Researcher: The binder covers a patch of helix and loop on an Lrp family transcriptional regulator from Thermoprotei, where acidic, basic, small polar and hydrophobic side chains lie close together.

The target sequence is MTYFLDDIDKKILKILQEDARTPFSKIAKMLNLSESTIHIRIKRLRENGIIKGFYVDVDPEKIGYNVVAFVLIKADPKKYEQILKKIYEFKEVYEIFDVTGEYYALLKVRVKSREELATILDKIGNMDGVTSTYTMFVLRTIKEMKTIDFT

The starting minibinder, 71 residues long, is SKEREEVYKKVLKIVKEQGEEDLAGLIMDFYALSEAGEKEDAKKIRKIMEESYPDDRELLKELFDAFDKDQ

Computed backbone of the complex, before any changes:
Amino acid sequence: MTYFLDDIDKKILKILQEDARTPFSKIAKMLNLSESTIHIRIKRLRENGIIKGFYVDVDPEKIGYNVVAFVLIKADPKKYEQILKKIYEFKEVYEIFDVTGEYYALLKVRVKSREELATILDKIGNMDGVTSTYTMFVLRTIKEMKTIDFT
Amino acid sequence: SKEREEVYKKVLKIVKEQGEEDLAGLIMDFYALSEAGEKEDAKKIRKIMEESYPDDRELLKELFDAFDKDQ
Repeated sequence: MTYFLDDIDKKILKILQEDARTPFSKIAKMLNLSESTIHIRIKRLRENGIIKGFYVDVDPEKIGYNVVAFVLIKADPKKYEQILKKIYEFKEVYEIFDVTGEYYALLKVRVKSREELATILDKIGNMDGVTSTYTMFVLRTIKEMKTIDFT
Repeated sequence: SKEREEVYKKVLKIVKEQGEEDLAGLIMDFYALSEAGEKEDAKKIRKIMEESYPDDRELLKELFDAFDKDQ
């Protein structure tokens, strides 16, 4: 479902994307609105699913999680859904996408060492129904944007 | 009250159909604040609507009269 964001919603979201800890009193002053209005607006944005939650953004490389790979998977179509369900539970797999083209799924894997990467790649490649994999080791992350520009 | 809610839904629907999404947001704020008992904050939203949307005066009057009547 696509929600229409009005101008006040966009301004609130912009402020919170910069710092989600911004006090409601400060947001209210910045927008010349009451704190109660800011509270009601944010509550509405959460209830509508526009705000999915509040989280801290951790730099994984600074805590040793700096080995990243993208893995394309081909699979037996009859076993694909059970493969996805199992891969979903792997803590090393951060993202899973159904993709078009020759391959069926694209995974983002993040681990602490090349040895751990080899282990999870073997685990995926040995799954019943996985017919081939193609791994792209990430040398550097140049851009990873987590905010939406509402301009 | 039921009358306030019915007028609110009617006015909100008309405003949304006219494509006035910023005004629709303010009407929703006014209703939510009024129902929460935040009378002074609701008055602030009402003042913004009255000052910023003179072309919608007749429609907004219908809304405000329902809320003034149902004190």

Modeller: All structures and binding outcomes here are computed, not measured. Substitutions are in the binder, and each variant is compared with the baseline, the best design so far.

Researcher: Take G25W/E38Q. G25, in helix 2, grazes target D6, R41 and R44, and loop residue E38 grazes target S36. Which way does predicted binding move?

Modeller: Downward, and no reliable pose emerges. Tryptophan may not fit where glycine lies so near the target, though E38Q could contribute.

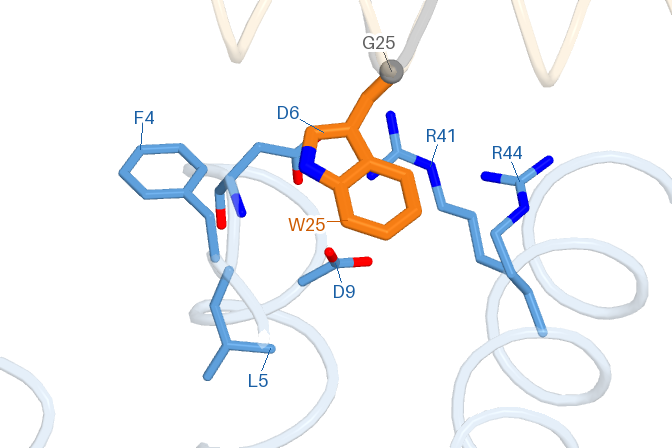
G25W on the baseline's pose near target D6, R41 and R44, with the old side chain gray, the new orange and target residues blue. Dashes in these pictures mark polar contacts in a single prediction; the description keeps to bonds found in a majority of the models.

Researcher: E21, in helix 2, rests against target F4. Is E21I predicted to be deleterious?

Modeller: No, it is strongly advantageous and joins the baseline. I21 packs against both target F4 and D6. A hydrophobic side chain probably suits the aromatic ring better, and it removes a negative charge near an aspartate.

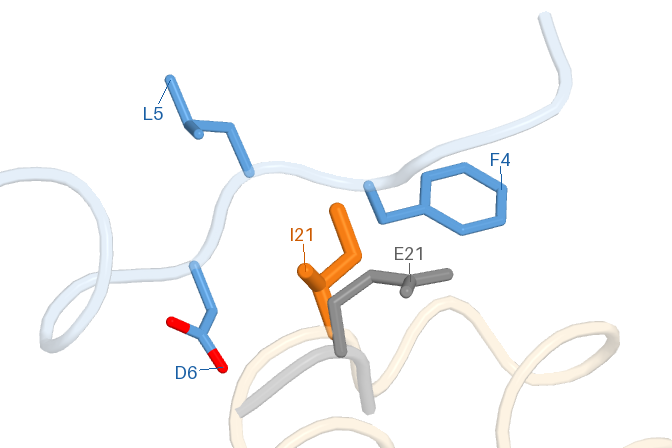
E21I beside target F4, L5 and D6.

Researcher: Binder L33, in helix 2, lies against target S36 and I40, while E38 skims target S36. Does L33T/E38I hurt or help?

Modeller: It hurts predicted binding badly, leaving no dependable pose. Threonine may be too short and polar to replace leucine's packing, but the two effects aren't separated.

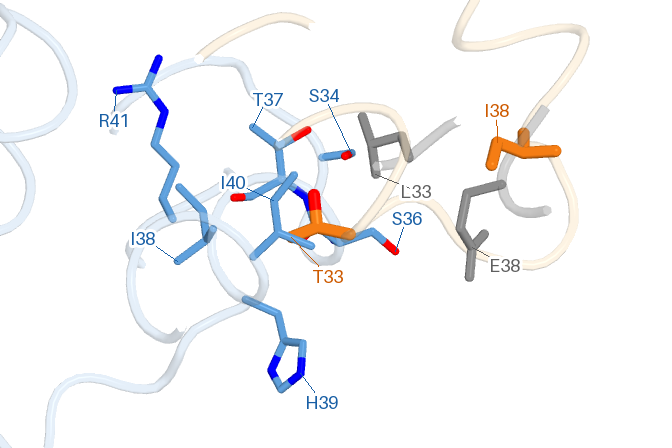
L33T/E38I on the baseline's pose near target S36, T37 and I40.

Researcher: In helix 2, D22 hydrogen-bonds to the backbone of target D7 but sits near the like charges of target D6 and D7. A32 just reaches target I40. Is D22N/A32E worse than the baseline?

Modeller: No, it's predicted to be better, and both carry forward. N22 keeps the backbone bond and adds another hydrogen bond to target D7, while E32 forms a salt bridge with target R44. Relieved repulsion and the new charge pair could each help.

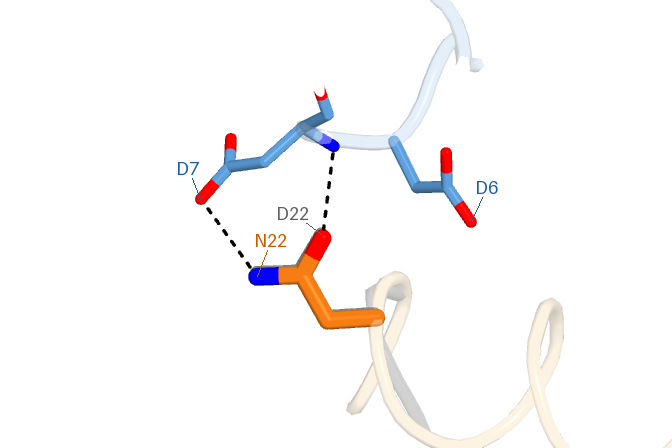
D22N beside target D6 and D7.

Researcher: I45, in helix 3, lightly touches target L33 and T37. Would I45M mature affinity?

Modeller: No, predicted affinity erodes sharply. M45 makes the same light contacts, while binder D41 stops packing against target S36. Those contacts don't readily explain so large a drop.

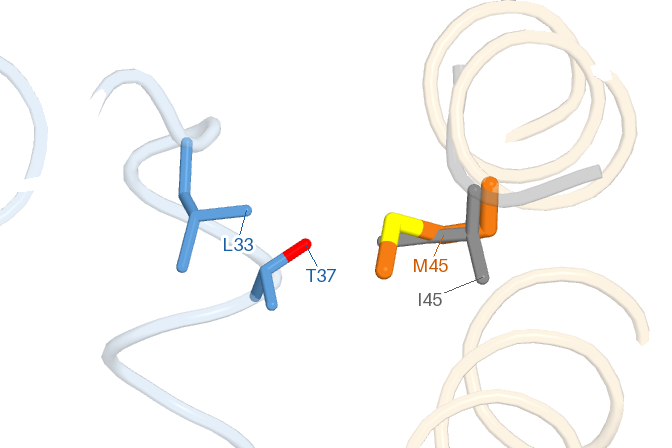
I45M near target L33 and T37.

Researcher: N22 packs against target D7 and hydrogen-bonds to it, backbone included. In which direction does N22H take binding?

Modeller: Steeply downward in the prediction, with no trustworthy pose. The bulkier ring probably cannot reproduce the hydrogen-bond geometry of asparagine's amide.

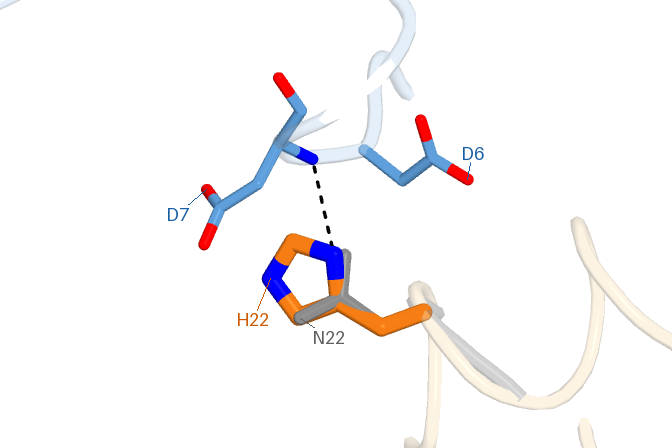
N22H beside target D6 and D7.

Researcher: Binder V7, in helix 1, has no steady target contact. M28, in helix 2, leans on target R44, and K44, in helix 3, brushes target N32, L33 and S34. Is V7A/M28Q/K44Q deleterious?

Modeller: Yes, severely so in the model. A7 stays clear of the target, Q28 only skims target R44, and Q44 only skims target S34. Binder D41 also loses its packing on target S36. Weaker cover for the arginine is one possible cause.

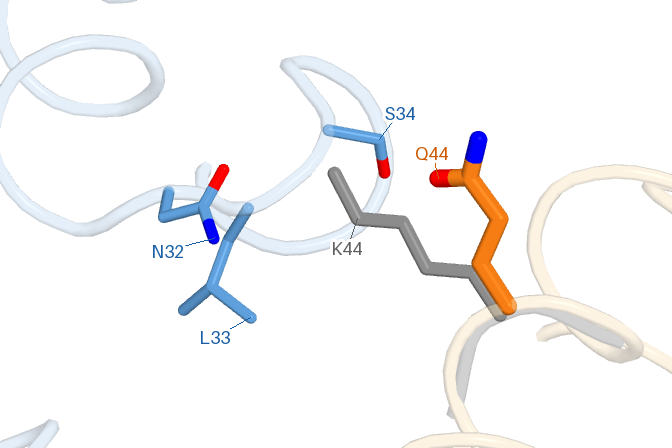
K44Q near target N32, L33 and S34.

Researcher: N22 bonds to target D7, while M28 and E32 both engage target R44. Does N22S/M28F/E32K help or hurt?

Modeller: It hurts greatly in the prediction, and the pose is uncertain. Lysine would put a positive charge beside the arginine, and serine may be too short for asparagine's bonds.

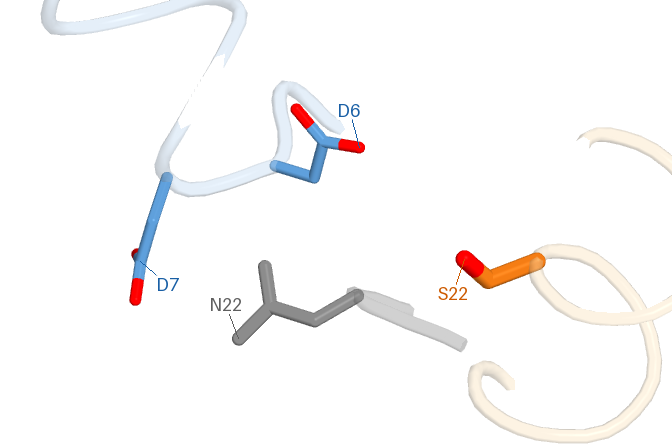
N22S on the baseline's pose beside target D6 and D7.

Researcher: M28 packs against target R44, and F30, also in helix 2, makes no consistent target contact. Is M28Q/F30Y worse than the baseline?

Modeller: Yes, it's predicted to be much worse. Q28 still packs against target R44 and Y30 stays off the interface, so contacts offer little explanation. Both M28Q variants fare poorly, but neither isolates it.

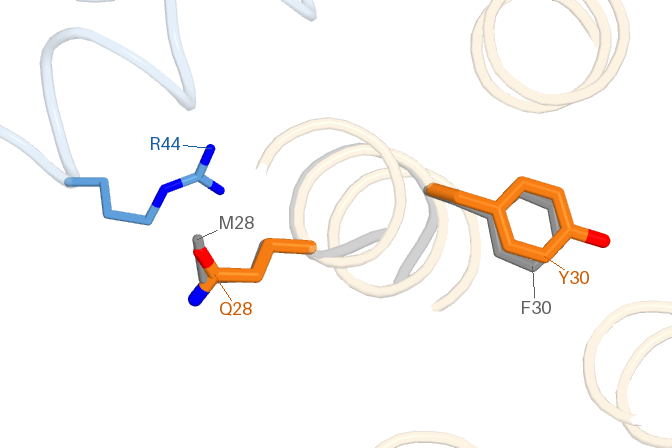
M28Q/F30Y with target R44.

Researcher: D41, in helix 3, packs against target S34 and S36 and hydrogen-bonds to the latter. N22 holds target D7, and K44 brushes the loop around target N32. Is N22H/D41N/K44V affinity-maturing?

Modeller: No, expected affinity falls steeply, without a credible pose. N22H does that alone, so this says little about the other two.

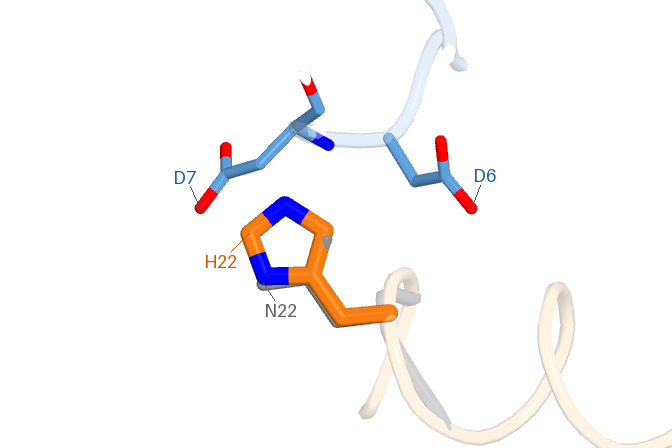
N22H on the baseline's pose beside target D6 and D7.

Researcher: I21 covers target F4 and D6, N22 bonds to target D7, and G25 grazes target D6, R41 and R44. Where does binding go with I21R/N22T/G25R?

Modeller: Far downward, by prediction, and no pose is convincing. The variant gives up a hydrophobic side chain and an amide, and R25 would crowd two target arginines. Any of these could matter.

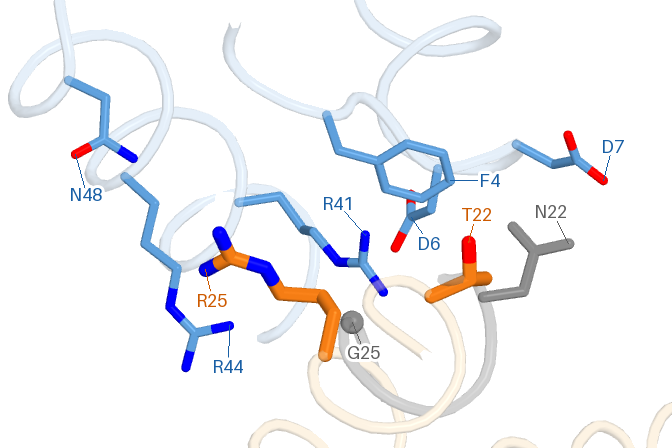
G25R and N22T near target D6, D7, R41 and R44.

Researcher: E32 forms a salt bridge with target R44. Is E32I deleterious?

Modeller: Yes, heavily in the prediction. I32 packs against target I40, but the salt bridge disappears, as does binder D41's packing on target S36. Hydrophobic contact apparently cannot replace the charge pair.

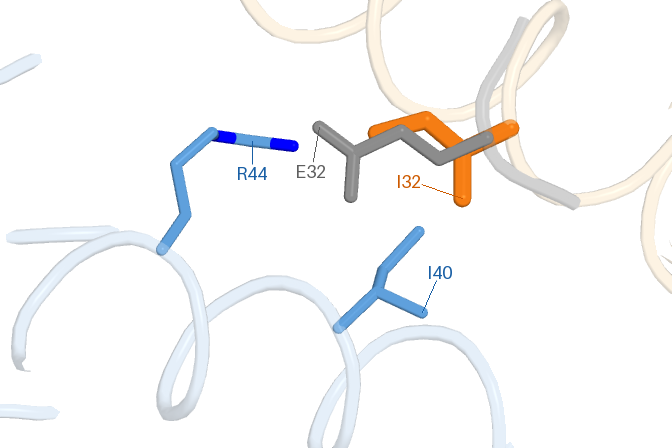
E32I beside target I40 and R44.

Researcher: Binder L33 sits against target S36 and I40. Does L33A hurt or help?

Modeller: It hurts predicted binding greatly, and the binder has no well-defined placement. Alanine probably leaves a gap where leucine fills the space against the target helix.

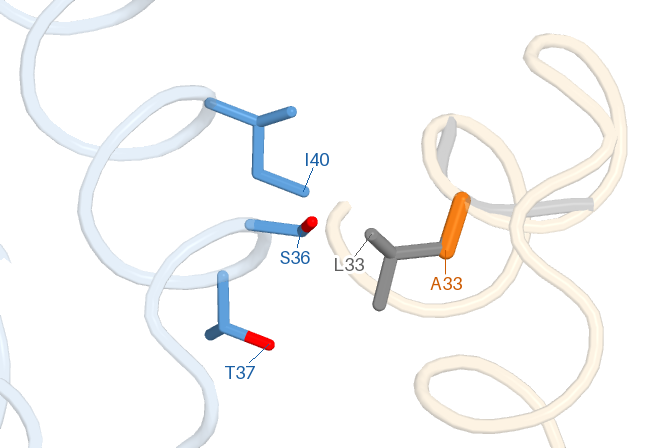
L33A on the baseline's pose near target S36, T37 and I40.

Researcher: L26, in helix 2, grazes target I8 and R41. Binder L33 packs against target S36 and I40, and E38 skims target S36. Is L26M/L33I/E38Y worse than the baseline?

Modeller: Yes, far worse as modelled. M26 and I33 keep their predecessors' contacts, and Y38 has no steady one. Binder E32 gains packing on target I40, while D41 loses it on target S36. Leucine's exact shape may matter, but the cause is unresolved.

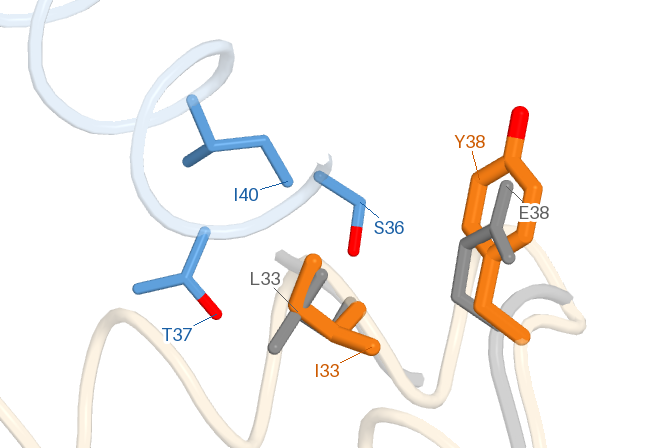
L33I/E38Y near target S36, T37 and I40.

Researcher: A36, in helix 2, has no regular target contact. E38 skims target S36, and K44 brushes target N32, L33 and S34. Would A36L/E38K/K44Q mature affinity?

Modeller: Yes, predicted affinity rises, and all three join the baseline. Q44 hydrogen-bonds to the backbone of target N32 and S34. L36 grazes target I40, K38 grazes target S36, and E32 gains packing on target I40. The amide plausibly suits exposed loop backbone, but K44Q lacks those bonds in V7A/M28Q/K44Q, so it cannot take sole credit.

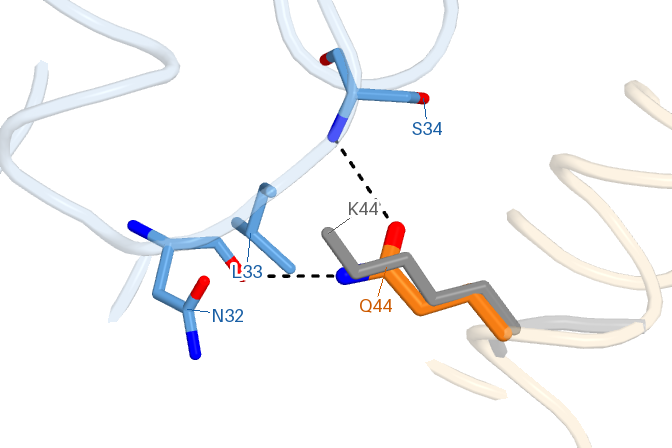
K44Q beside target N32, L33 and S34.

Researcher: N22 hydrogen-bonds to target D7. D41 packs against target S34 and S36 and bonds to the latter. Which way does N22K/D41Q shift binding?

Modeller: Sharply downward in the model. K22 merely brushes target D6, Q41 retains only packing on target S34, and E32 loses its packing on target I40. Both longer side chains give up hydrogen bonds, which an opposite charge near the target's aspartates apparently doesn't offset.

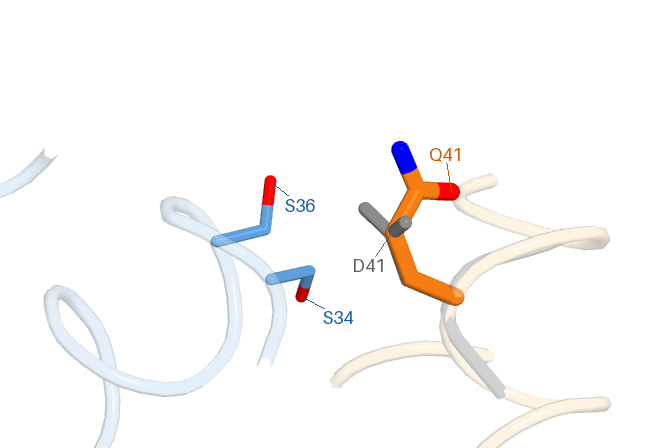
D41Q beside target S34 and S36.

Researcher: D29, in helix 2, packs against target I40 and R41 and forms salt bridges with target R41 and R44. E32 engages target I40 and R44. Is D29K/E32Q deleterious?

Modeller: Yes, the predicted loss is large, with no reliable pose. Reversing one charge and neutralizing the other probably turns attraction to the arginines into repulsion.

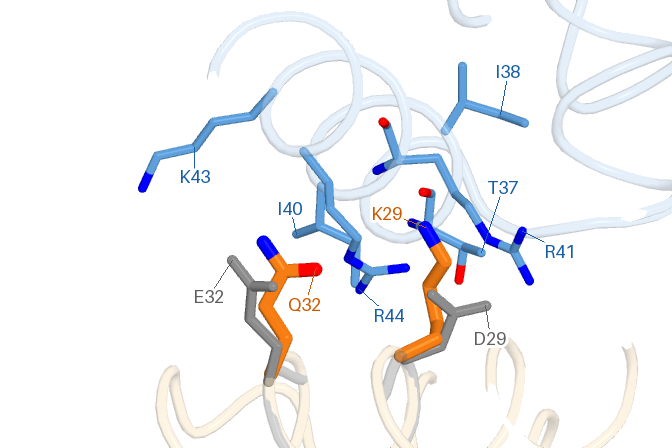
D29K/E32Q on the baseline's pose near target I40, R41 and R44.

Researcher: N22 bonds to target D7, E32 pairs with target R44, and binder L33 rests on target S36 and I40. Does N22V/E32R/L33F help or hurt?

Modeller: It hurts substantially in the prediction, and the pose is unresolved. Valine's side chain cannot hydrogen-bond, arginine would face another arginine, and phenylalanine may be too bulky. Their shares are unknown.

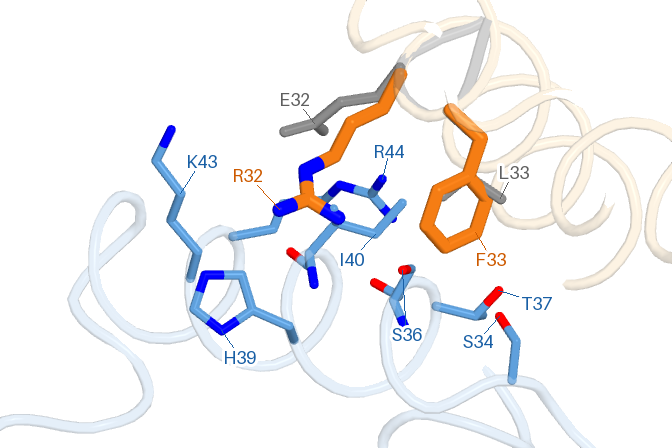
E32R/L33F on the baseline's pose near target S36, I40 and R44.

Researcher: D41 packs against target S34 and S36, with a hydrogen bond to the latter. Is D41T worse than the baseline?

Modeller: Yes, predicted binding is much worse. T41 only grazes both serines and loses the hydrogen bond. Binder M28 also stops packing on target R44, and Q44 loses its bond to target N32. Aspartate's short carboxylate probably helps seat the wider interface.

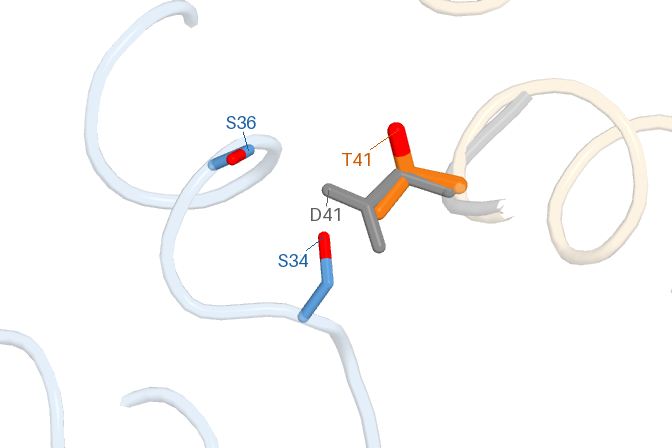
D41T beside target S34 and S36.

Researcher: Which design is best overall?

Modeller: The one carrying E21I/D22N/A32E/A36L/E38K/K44Q. It is predicted to bind far better than the start, with a confidently modelled interface.

Its sequence is SKEREEVYKKVLKIVKEQGEINLAGLIMDFYELSELGKKEDAKQIRKIMEESYPDDRELLKELFDAFDKDQ

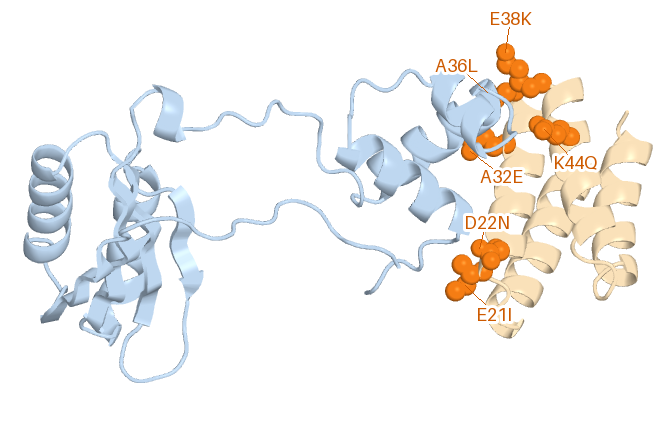
The final complex, with the target pale blue, the binder pale orange and side chains differing from the start as orange spheres.

Researcher: What does this target want from a binder?

Modeller: Along binder helix 2, the predictions favor hydrophobic I21 against target F4, the neutral amide of N22 at target D7, and acidic D29 and E32 facing the target's R41 and R44 patch. They also favor leucine at 33 against target S36 and I40. In helix 3, D41 engages the target serines, and I45 is preferred to methionine despite its light contact.

Support is less direct for M28 against target R44, Q44 at the target's loop backbone, and glycine at 25, since those positions change only in combinations. The predictions argue against positive charge facing the arginines, bulk at 25, shrinking 33, and replacements at 22 or 41 that sacrifice their hydrogen bonds.